Student: The target is a putative restriction endonuclease domain-containing protein from Cyanophyceae: MVTTAITPPLVPPFSLEEWLLNPPDGTEWSNGQLLAKNGMTAKHGKLQARLASLWINYKNNEKVGGEVYTETPCYTINRGRCPDVAYLTPDLLAEHGDFNVLPQSFPLIAEIVSPTDKAEDIFAKANEYLSSGCAEIWLIFPESQWVIIITSDERFLFTIGEQAATQIILRGFKISIDELLA

The starting minibinder is: MSKRRYSFSGRFIAALRRLLEVFKDEPEIREFIKYLLKIARDYGGDPEVRHYVIRSFLILQTEKKKYLKRLRKQ

Co-folded model of the target and the binder:
């Protein structure tokens, strides 16, 4: 998670409804606050682009359809979110088309965690996604070199020397942690 | 309950009302929008109602895009 609360602004408060109608780039909305996503470093950007490319290549090679997005807004339960990387399955793509804000979570999400993110906030956000239509979330910790994959039933941890694999969505995709984080 | 300010903003209600103007020839969708406006007015302080109205509005936004795209192709 790379969000931090925007301090009480010199600008007017931003309601959930305003966010939903026109989400400002790189923001989320939670618990009455417009949150800027921080921590976009070269390392974060490279990892985000790499994972998106890997998921795109996999879905195309396996001809499973769907679409991969980066930093695309979705609505959870009374919150607005903007996951780093997301995949929308073919059925949901057909249902929602060219949306502005997805009315639920994406079914597969990856969040790249920054050193300044609070652990309780990261896991609460993961549970929020899982309660809002997400089936599988990847929490990627580039500094610790860990990948945690969470589904409704199971949690998996992968480290250097191991391969992470999708569990439910885009099943069959694998990537060594060494290669993902290189 | 009556002292809490959890009602929908006027701008959001206006956006929802504009969907009636879009779906001129879609009576089922129009009735659904009227229903959403009613429960937003009467129960907009209830978090479950807010969630339902918001989610429905976002779905209708994608339906609007599909509808307008079909009209352009005719």
């Amino acid at each position: 998670m790379v969000t931090t609360a925007i301090t009480p602004p010199l600008v007017p408060p931003f309601s959930l409804e305003e966010w939903l109608l026109n989400p400002p780039d790189g923001t989320e909305w939670s618990n009455g606050q417009l949150l800027a996503k921080n921590g976009m470093t070269a390392k974060h950007g490279k990892l985000q682009a790499r994972l998106a490319s890997l998921w795109i290549n996999y879905k195309n090679n396996e001809k499973v359809g769907g679409e991969v997005y980066t930093e695309t807004p979705c609505y959870t339960i009374n919150r607005g979110r903007c996951p780093d990387v997301a995949y929308l399955t073919p059925d949901l793509l057909a249902e929602h088309g060219d949306f502005n804000v997805l009315p639920q979570s994406f079914p597969l999400i990856a969040e790249i965690v920054s050193p300044t993110d609070k652990a309780e906030d990261i896991f609460a956000k993961a549970n929020e996604y899982l309660s809002s239509g997400c089936a599988e979330i990847w929490l990627i910790f580039p500094e610790s070199q860990w990948v945690i994959i969470i589904t409704s039933d199971e949690r998996f941890l992968f480290t250097i020397g191991e391969q992470a694999a999708t569990q439910i969505i885009l099943r069959g995709f694998k990537i060594s942690i060494d290669e993902l984080l290189a | 309950m009556s002292k809490r300010r959890y009602s929908f903003s006027g701008r959001f209600i206006a956006a929802l009302r504009r969907l009636l103007e879009v779906f001129k020839d879609e009576p089922e969708i129009r009735e659904f929008i009227k229903y959403l406006l009613k429960i937003a007015r009467d129960y907009g302080g209830d978090p479950e109602v807010r969630h339902y109205v918001i989610r429905s509005f976002l779905i209708l936004q994608t339906e609007k895009k599909k509808y307008l795209k079909r009209l352009r192709k005719q």

Tutor: All structures and binding outcomes here are computational predictions, and none has been measured.

Student: The first mutant is I29T/T62G. The binder's Ile29 has no steady target contact, while its Thr62 rests against the target's His96 and Phe99. What happens?

Tutor: The pair is predicted to be tolerated, with little change, so the starting design remains the template. Thr29 makes no steady contact either, Gly62 only grazes His96, and the binder's Arg11 loses a salt bridge to the target's Glu18. These contacts seem dispensable.

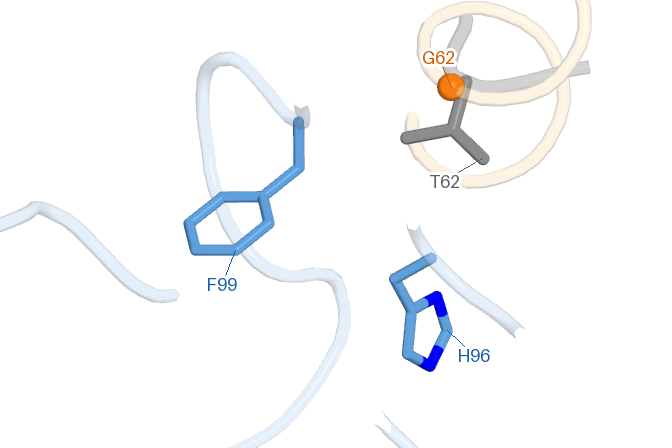
T62G beside the target's His96 and Phe99, with the old side chain gray, the new one orange and target residues blue. The close-ups each come from a single predicted structure, whose polar contacts are dashed; the description keeps to bonds found in a majority of the models.

Student: What about I54L/Q61R, in the binder's third helix? Ile54 lies against the target's Leu20 and Tyr75, and Gln61 has no steady partner.

Tutor: Predicted affinity rises, and this becomes the template. Leu54 keeps both contacts and adds the target's Leu16 and Glu17. Arg61 hydrogen-bonds to the target backbone at Leu20 and Leu21 and leans on Asn100. Leucine's different branching and arginine's reach could each help, but their shares cannot be separated.

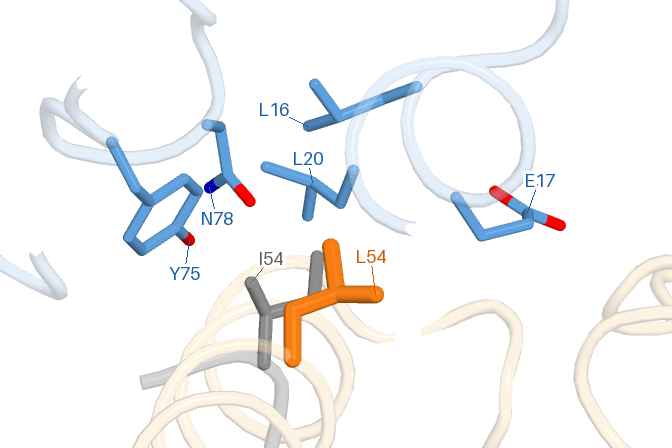
I54L among the target's Leu16, Glu17, Leu20 and Tyr75.

Student: Next is F8L/F12I. The binder's Phe8, in a loop, touches the target's Glu17, and Phe12, in the first helix, covers Glu17 and Leu21.

Tutor: This is predicted to weaken binding greatly. Leu8 hardly reaches Glu17, though Ile12 retains both partners. Smaller aliphatic side chains may cover this surface less well than rings, but either replacement could be responsible.

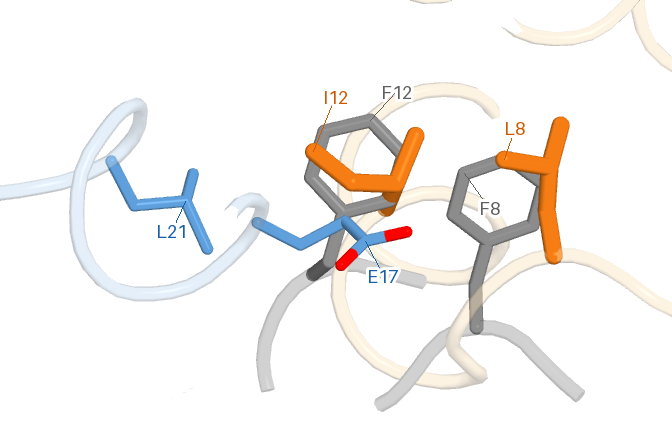
F8L/F12I near the target's Glu17 and Leu21.

Student: And R11F/R61Q? The binder's Arg11 now only brushes the target's Glu18 and Leu21, while Arg61 makes those backbone hydrogen bonds.

Tutor: The calculation disfavors it. Phe11 settles against Leu21, but Gln61 merely skims that residue, without the hydrogen bonds or the Asn100 contact. Losing arginine's reach at 61 is a plausible cause, though Phe11 may contribute.

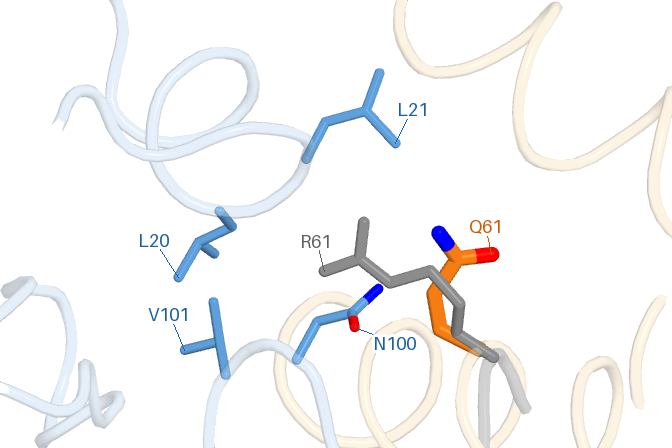
R61Q with the target's Leu20, Leu21 and Asn100.

Student: R50E reverses a charge on the binder. Arg50 forms a salt bridge with the target's Glu17.

Tutor: Predicted affinity falls. The bridge disappears, and Glu50 makes only a glancing contact with the target's Asn78. An acid near Glu17 may be unwelcome in itself, apart from the lost pairing.

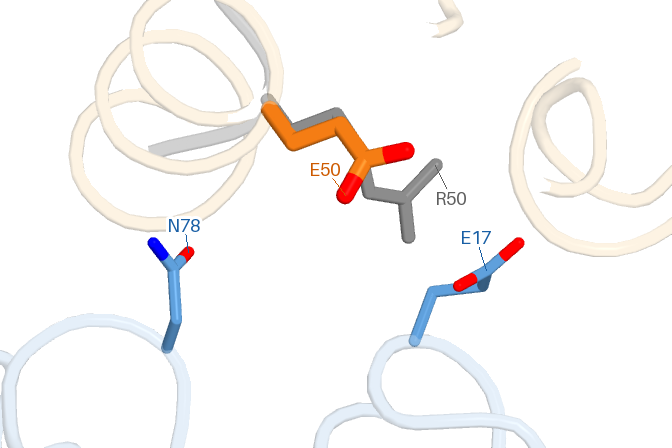
R50E with the target's Glu17 and Asn78.

Student: How does H51L fare? The binder's His51 hydrogen-bonds to the target's Tyr75 and sits against both it and Ile77.

Tutor: It is predicted to be severely damaging. Leu51 still touches Tyr75, but the hydrogen bond and the Ile77 contact are gone. Histidine offers a flat ring with polar nitrogens, and a purely greasy side chain apparently cannot substitute.

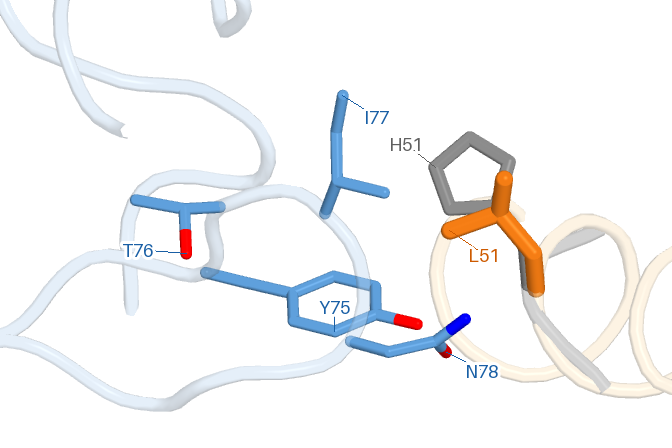
H51L beside the target's Tyr75 and Ile77.

Student: Then L54D, where the binder's leucine nestles among the target's Leu16, Glu17, Leu20 and Tyr75?

Tutor: That is predicted to weaken binding. Asp54 loses Leu16 and brings its negative charge close to Glu17. Repulsion, along with the cost of stripping water from an acid in a largely hydrophobic spot, probably explains it.

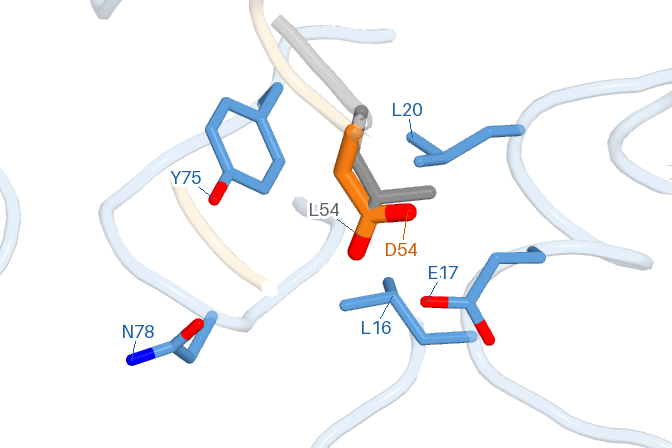
L54D surrounded by the target's Leu16, Glu17, Leu20 and Tyr75.

Student: In S7P/Y52K, the binder's Ser7 just grazes the target's Glu17, and Tyr52 has no steady contact. What is the result?

Tutor: The calculation favors the pair, which joins the template. Pro7 still only grazes Glu17 and Lys52 finds no steady partner, so the contacts do not explain the gain. Proline might stiffen the loop, but neither replacement can be credited alone.

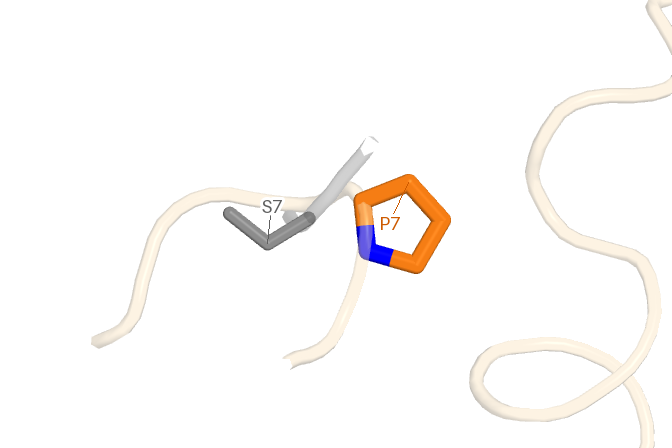
S7P, with no target residue close enough to be drawn.

Student: What does F8W do? The binder's Phe8 lies against the target's Glu17.

Tutor: It is predicted to be advantageous, and Trp8 is carried into the template. It rests on the same glutamate, perhaps covering it better with its broader ring. The binder's Arg50 loses its salt bridge to Glu17, so that bridge appears not to be essential.

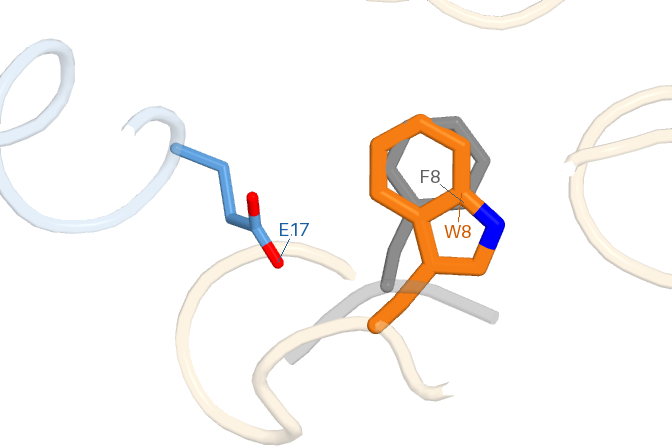
F8W next to the target's Glu17.

Student: Now F12E, at the binder ring that spans the target's Glu17 and Leu21.

Tutor: Predicted affinity falls sharply. The complex cannot be modelled reliably, so there are no new contacts to describe. Presumably, removing the hydrophobic cover from Leu21 while placing an acid beside Glu17 costs too much.

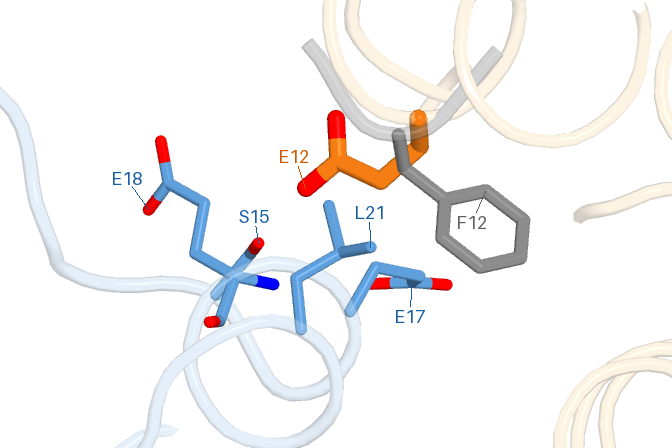
F12E near the target's Glu17, Glu18 and Leu21.

Student: And T62L? In the current template, the binder's Thr62 touches just His96 on the target.

Tutor: Predicted binding is about unchanged, so threonine stays. Leu62 adds the target's Phe99 and Pro103, and the backbone of the binder's His51 gains a hydrogen bond to Asn78. However, the binder's Arg61 loses its Leu21 hydrogen bond and its Asn100 contact, so gains and losses may cancel.

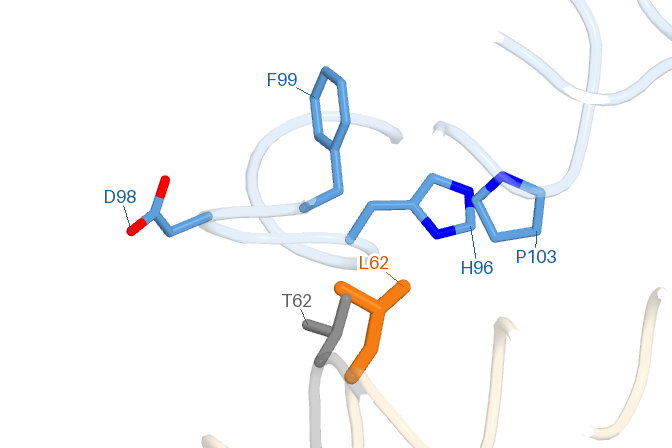
T62L with the target's His96, Phe99 and Pro103.

Student: R11K keeps the positive charge on a binder residue that now leans on the target's Leu21. Does it matter?

Tutor: Hardly: it is predicted to be tolerated, and the template is unchanged. Lys11 scarcely touches Leu21, which suggests that this contact contributes little.

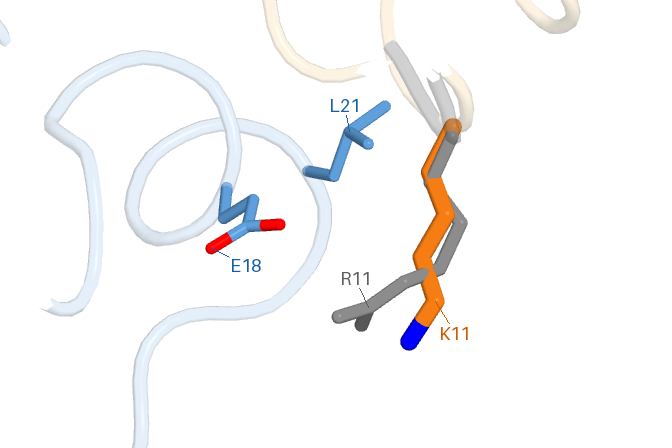
R11K near the target's Glu18 and Leu21.

Student: The binder's Phe57 also rests on the target's Leu21. What about F57L?

Tutor: The calculation disfavors it. Leu57 still meets Leu21, while the binder's Arg61 shifts from Asn100 onto Leu21 and its Arg55 gains a hydrogen bond to the backbone of the target's Pro103. The contacts give no clear explanation, though the larger ring may fill the space better.

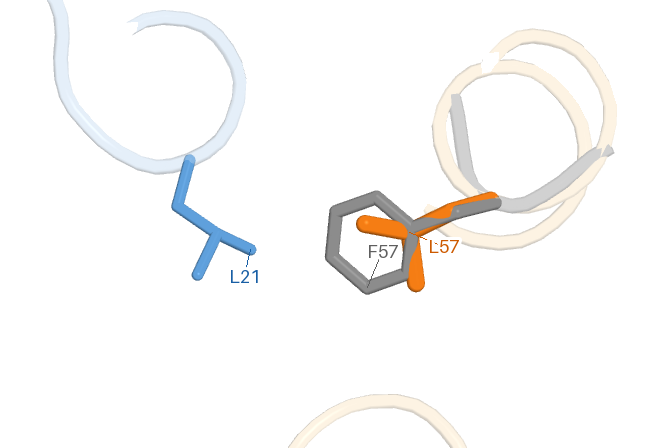
F57L against the target's Leu21.

Student: Next comes L58V. The binder's Leu58 sits among the target's Leu20, Tyr75, Val101 and Pro103.

Tutor: This is predicted to weaken binding. Val58 loses Tyr75, and the binder's Lys65 loses a hydrogen bond to the target's Asn100. Valine is probably too short to span this hydrophobic pocket.

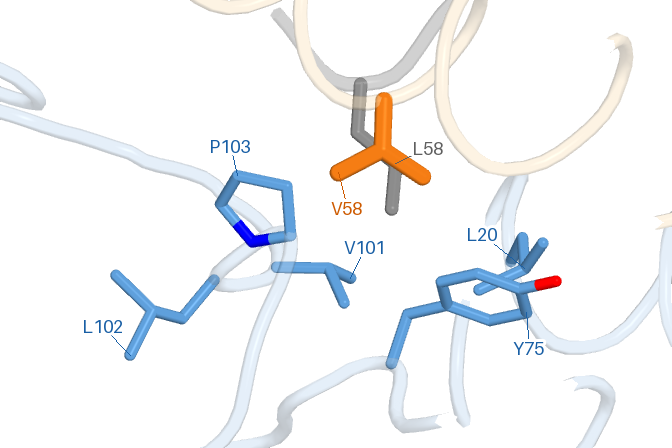
L58V among the target's Leu20, Tyr75, Val101 and Pro103.

Student: What of L54W/R55W? The binder's Leu54 contacts the target's Leu16, Glu17, Leu20 and Tyr75, and Arg55 lies against Tyr75 too.

Tutor: The pair is predicted to be highly damaging, and no trustworthy bound arrangement emerges. Two adjacent tryptophans may crowd the helix off the target, although the blame cannot be assigned to one of them.

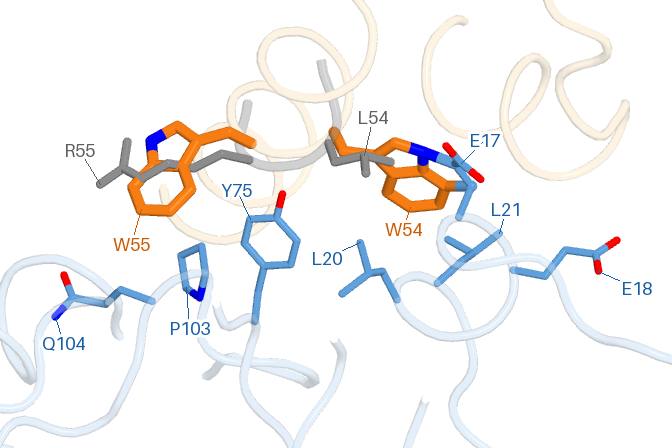
L54W/R55W with target residues including Glu17, Leu20, Tyr75 and Pro103.

Student: L58M puts a longer side chain where the binder's leucine meets the target's Leu20, Tyr75, Val101 and Pro103. How does it do?

Tutor: Predicted affinity drops. Met58 retains all four partners, though the binder's Thr62 loses the target's His96. With valine also disfavored, the pocket seems to prefer leucine's particular shape, and hydrophobicity alone is not enough.

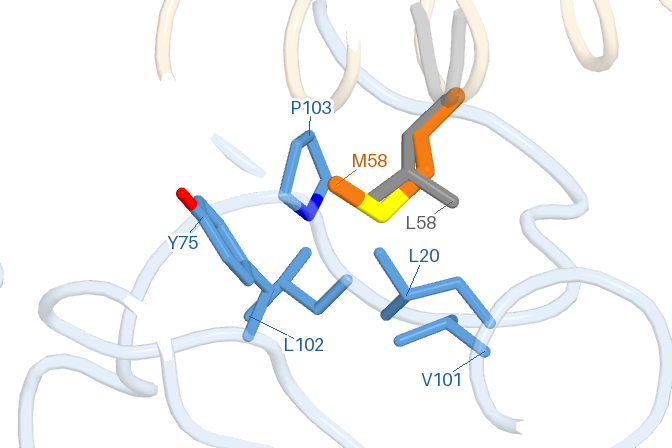
L58M with the target's Leu20, Tyr75, Val101 and Pro103.

Student: And F12L/F57L? Both binder rings touch the target's Leu21, and Phe12 also touches Glu17.

Tutor: It is predicted to weaken binding markedly. Leu57 keeps Leu21, but Leu12 reaches only Glu17, and the binder's Ser9 loses its contacts with the target's Glu17 and Glu18, including a hydrogen bond to the latter. F57L alone has a smaller predicted cost, so losing the ring at 12 likely adds to the damage.

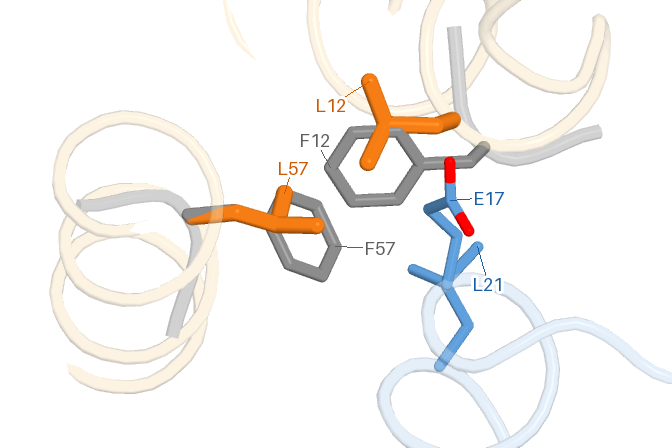
F12L/F57L beside the target's Glu17 and Leu21.

Student: Which design comes out best overall?

Tutor: The template carrying S7P/F8W/Y52K/I54L/Q61R, which has a confidently modelled interface and is predicted to bind far better than the starting design: MSKRRYPWSGRFIAALRRLLEVFKDEPEIREFIKYLLKIARDYGGDPEVRHKVLRSFLILRTEKKKYLKRLRKQ

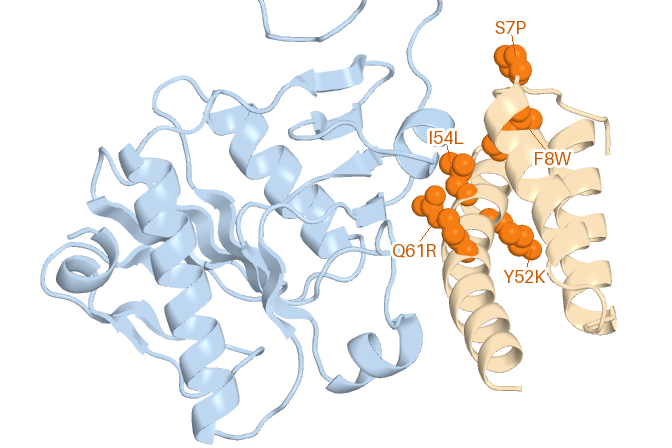
The whole final complex, with the target pale blue, the binder pale orange and side chains that differ from the start shown as orange spheres.

Student: So what does this target want from a binder?

Tutor: The predictions favor aromatic cover over the target's Glu17 and Leu21, supplied by the binder's Trp8, Phe12 and Phe57. Along the binder's third helix, they favor His51, whose ring both packs against and hydrogen-bonds to the target's Tyr75, and leucines at 54 and 58 to fit the hydrophobic surface around Leu20 and Tyr75.

A long hydrogen-bond donor, Arg61, appears to suit the target backbone at Leu20 and Leu21, and Pro7 with Lys52 is favored as a pair, though both conclusions rest on combined replacements. Binder positions 11 and 62 seem more forgiving.

The calculations argue against acids at binder positions 12, 50 and 54, all near the target's Glu17. They also disfavor trading the rings at 12, 51 or 57 for aliphatic side chains, swapping Leu58 for valine or methionine, and putting tryptophans at both 54 and 55.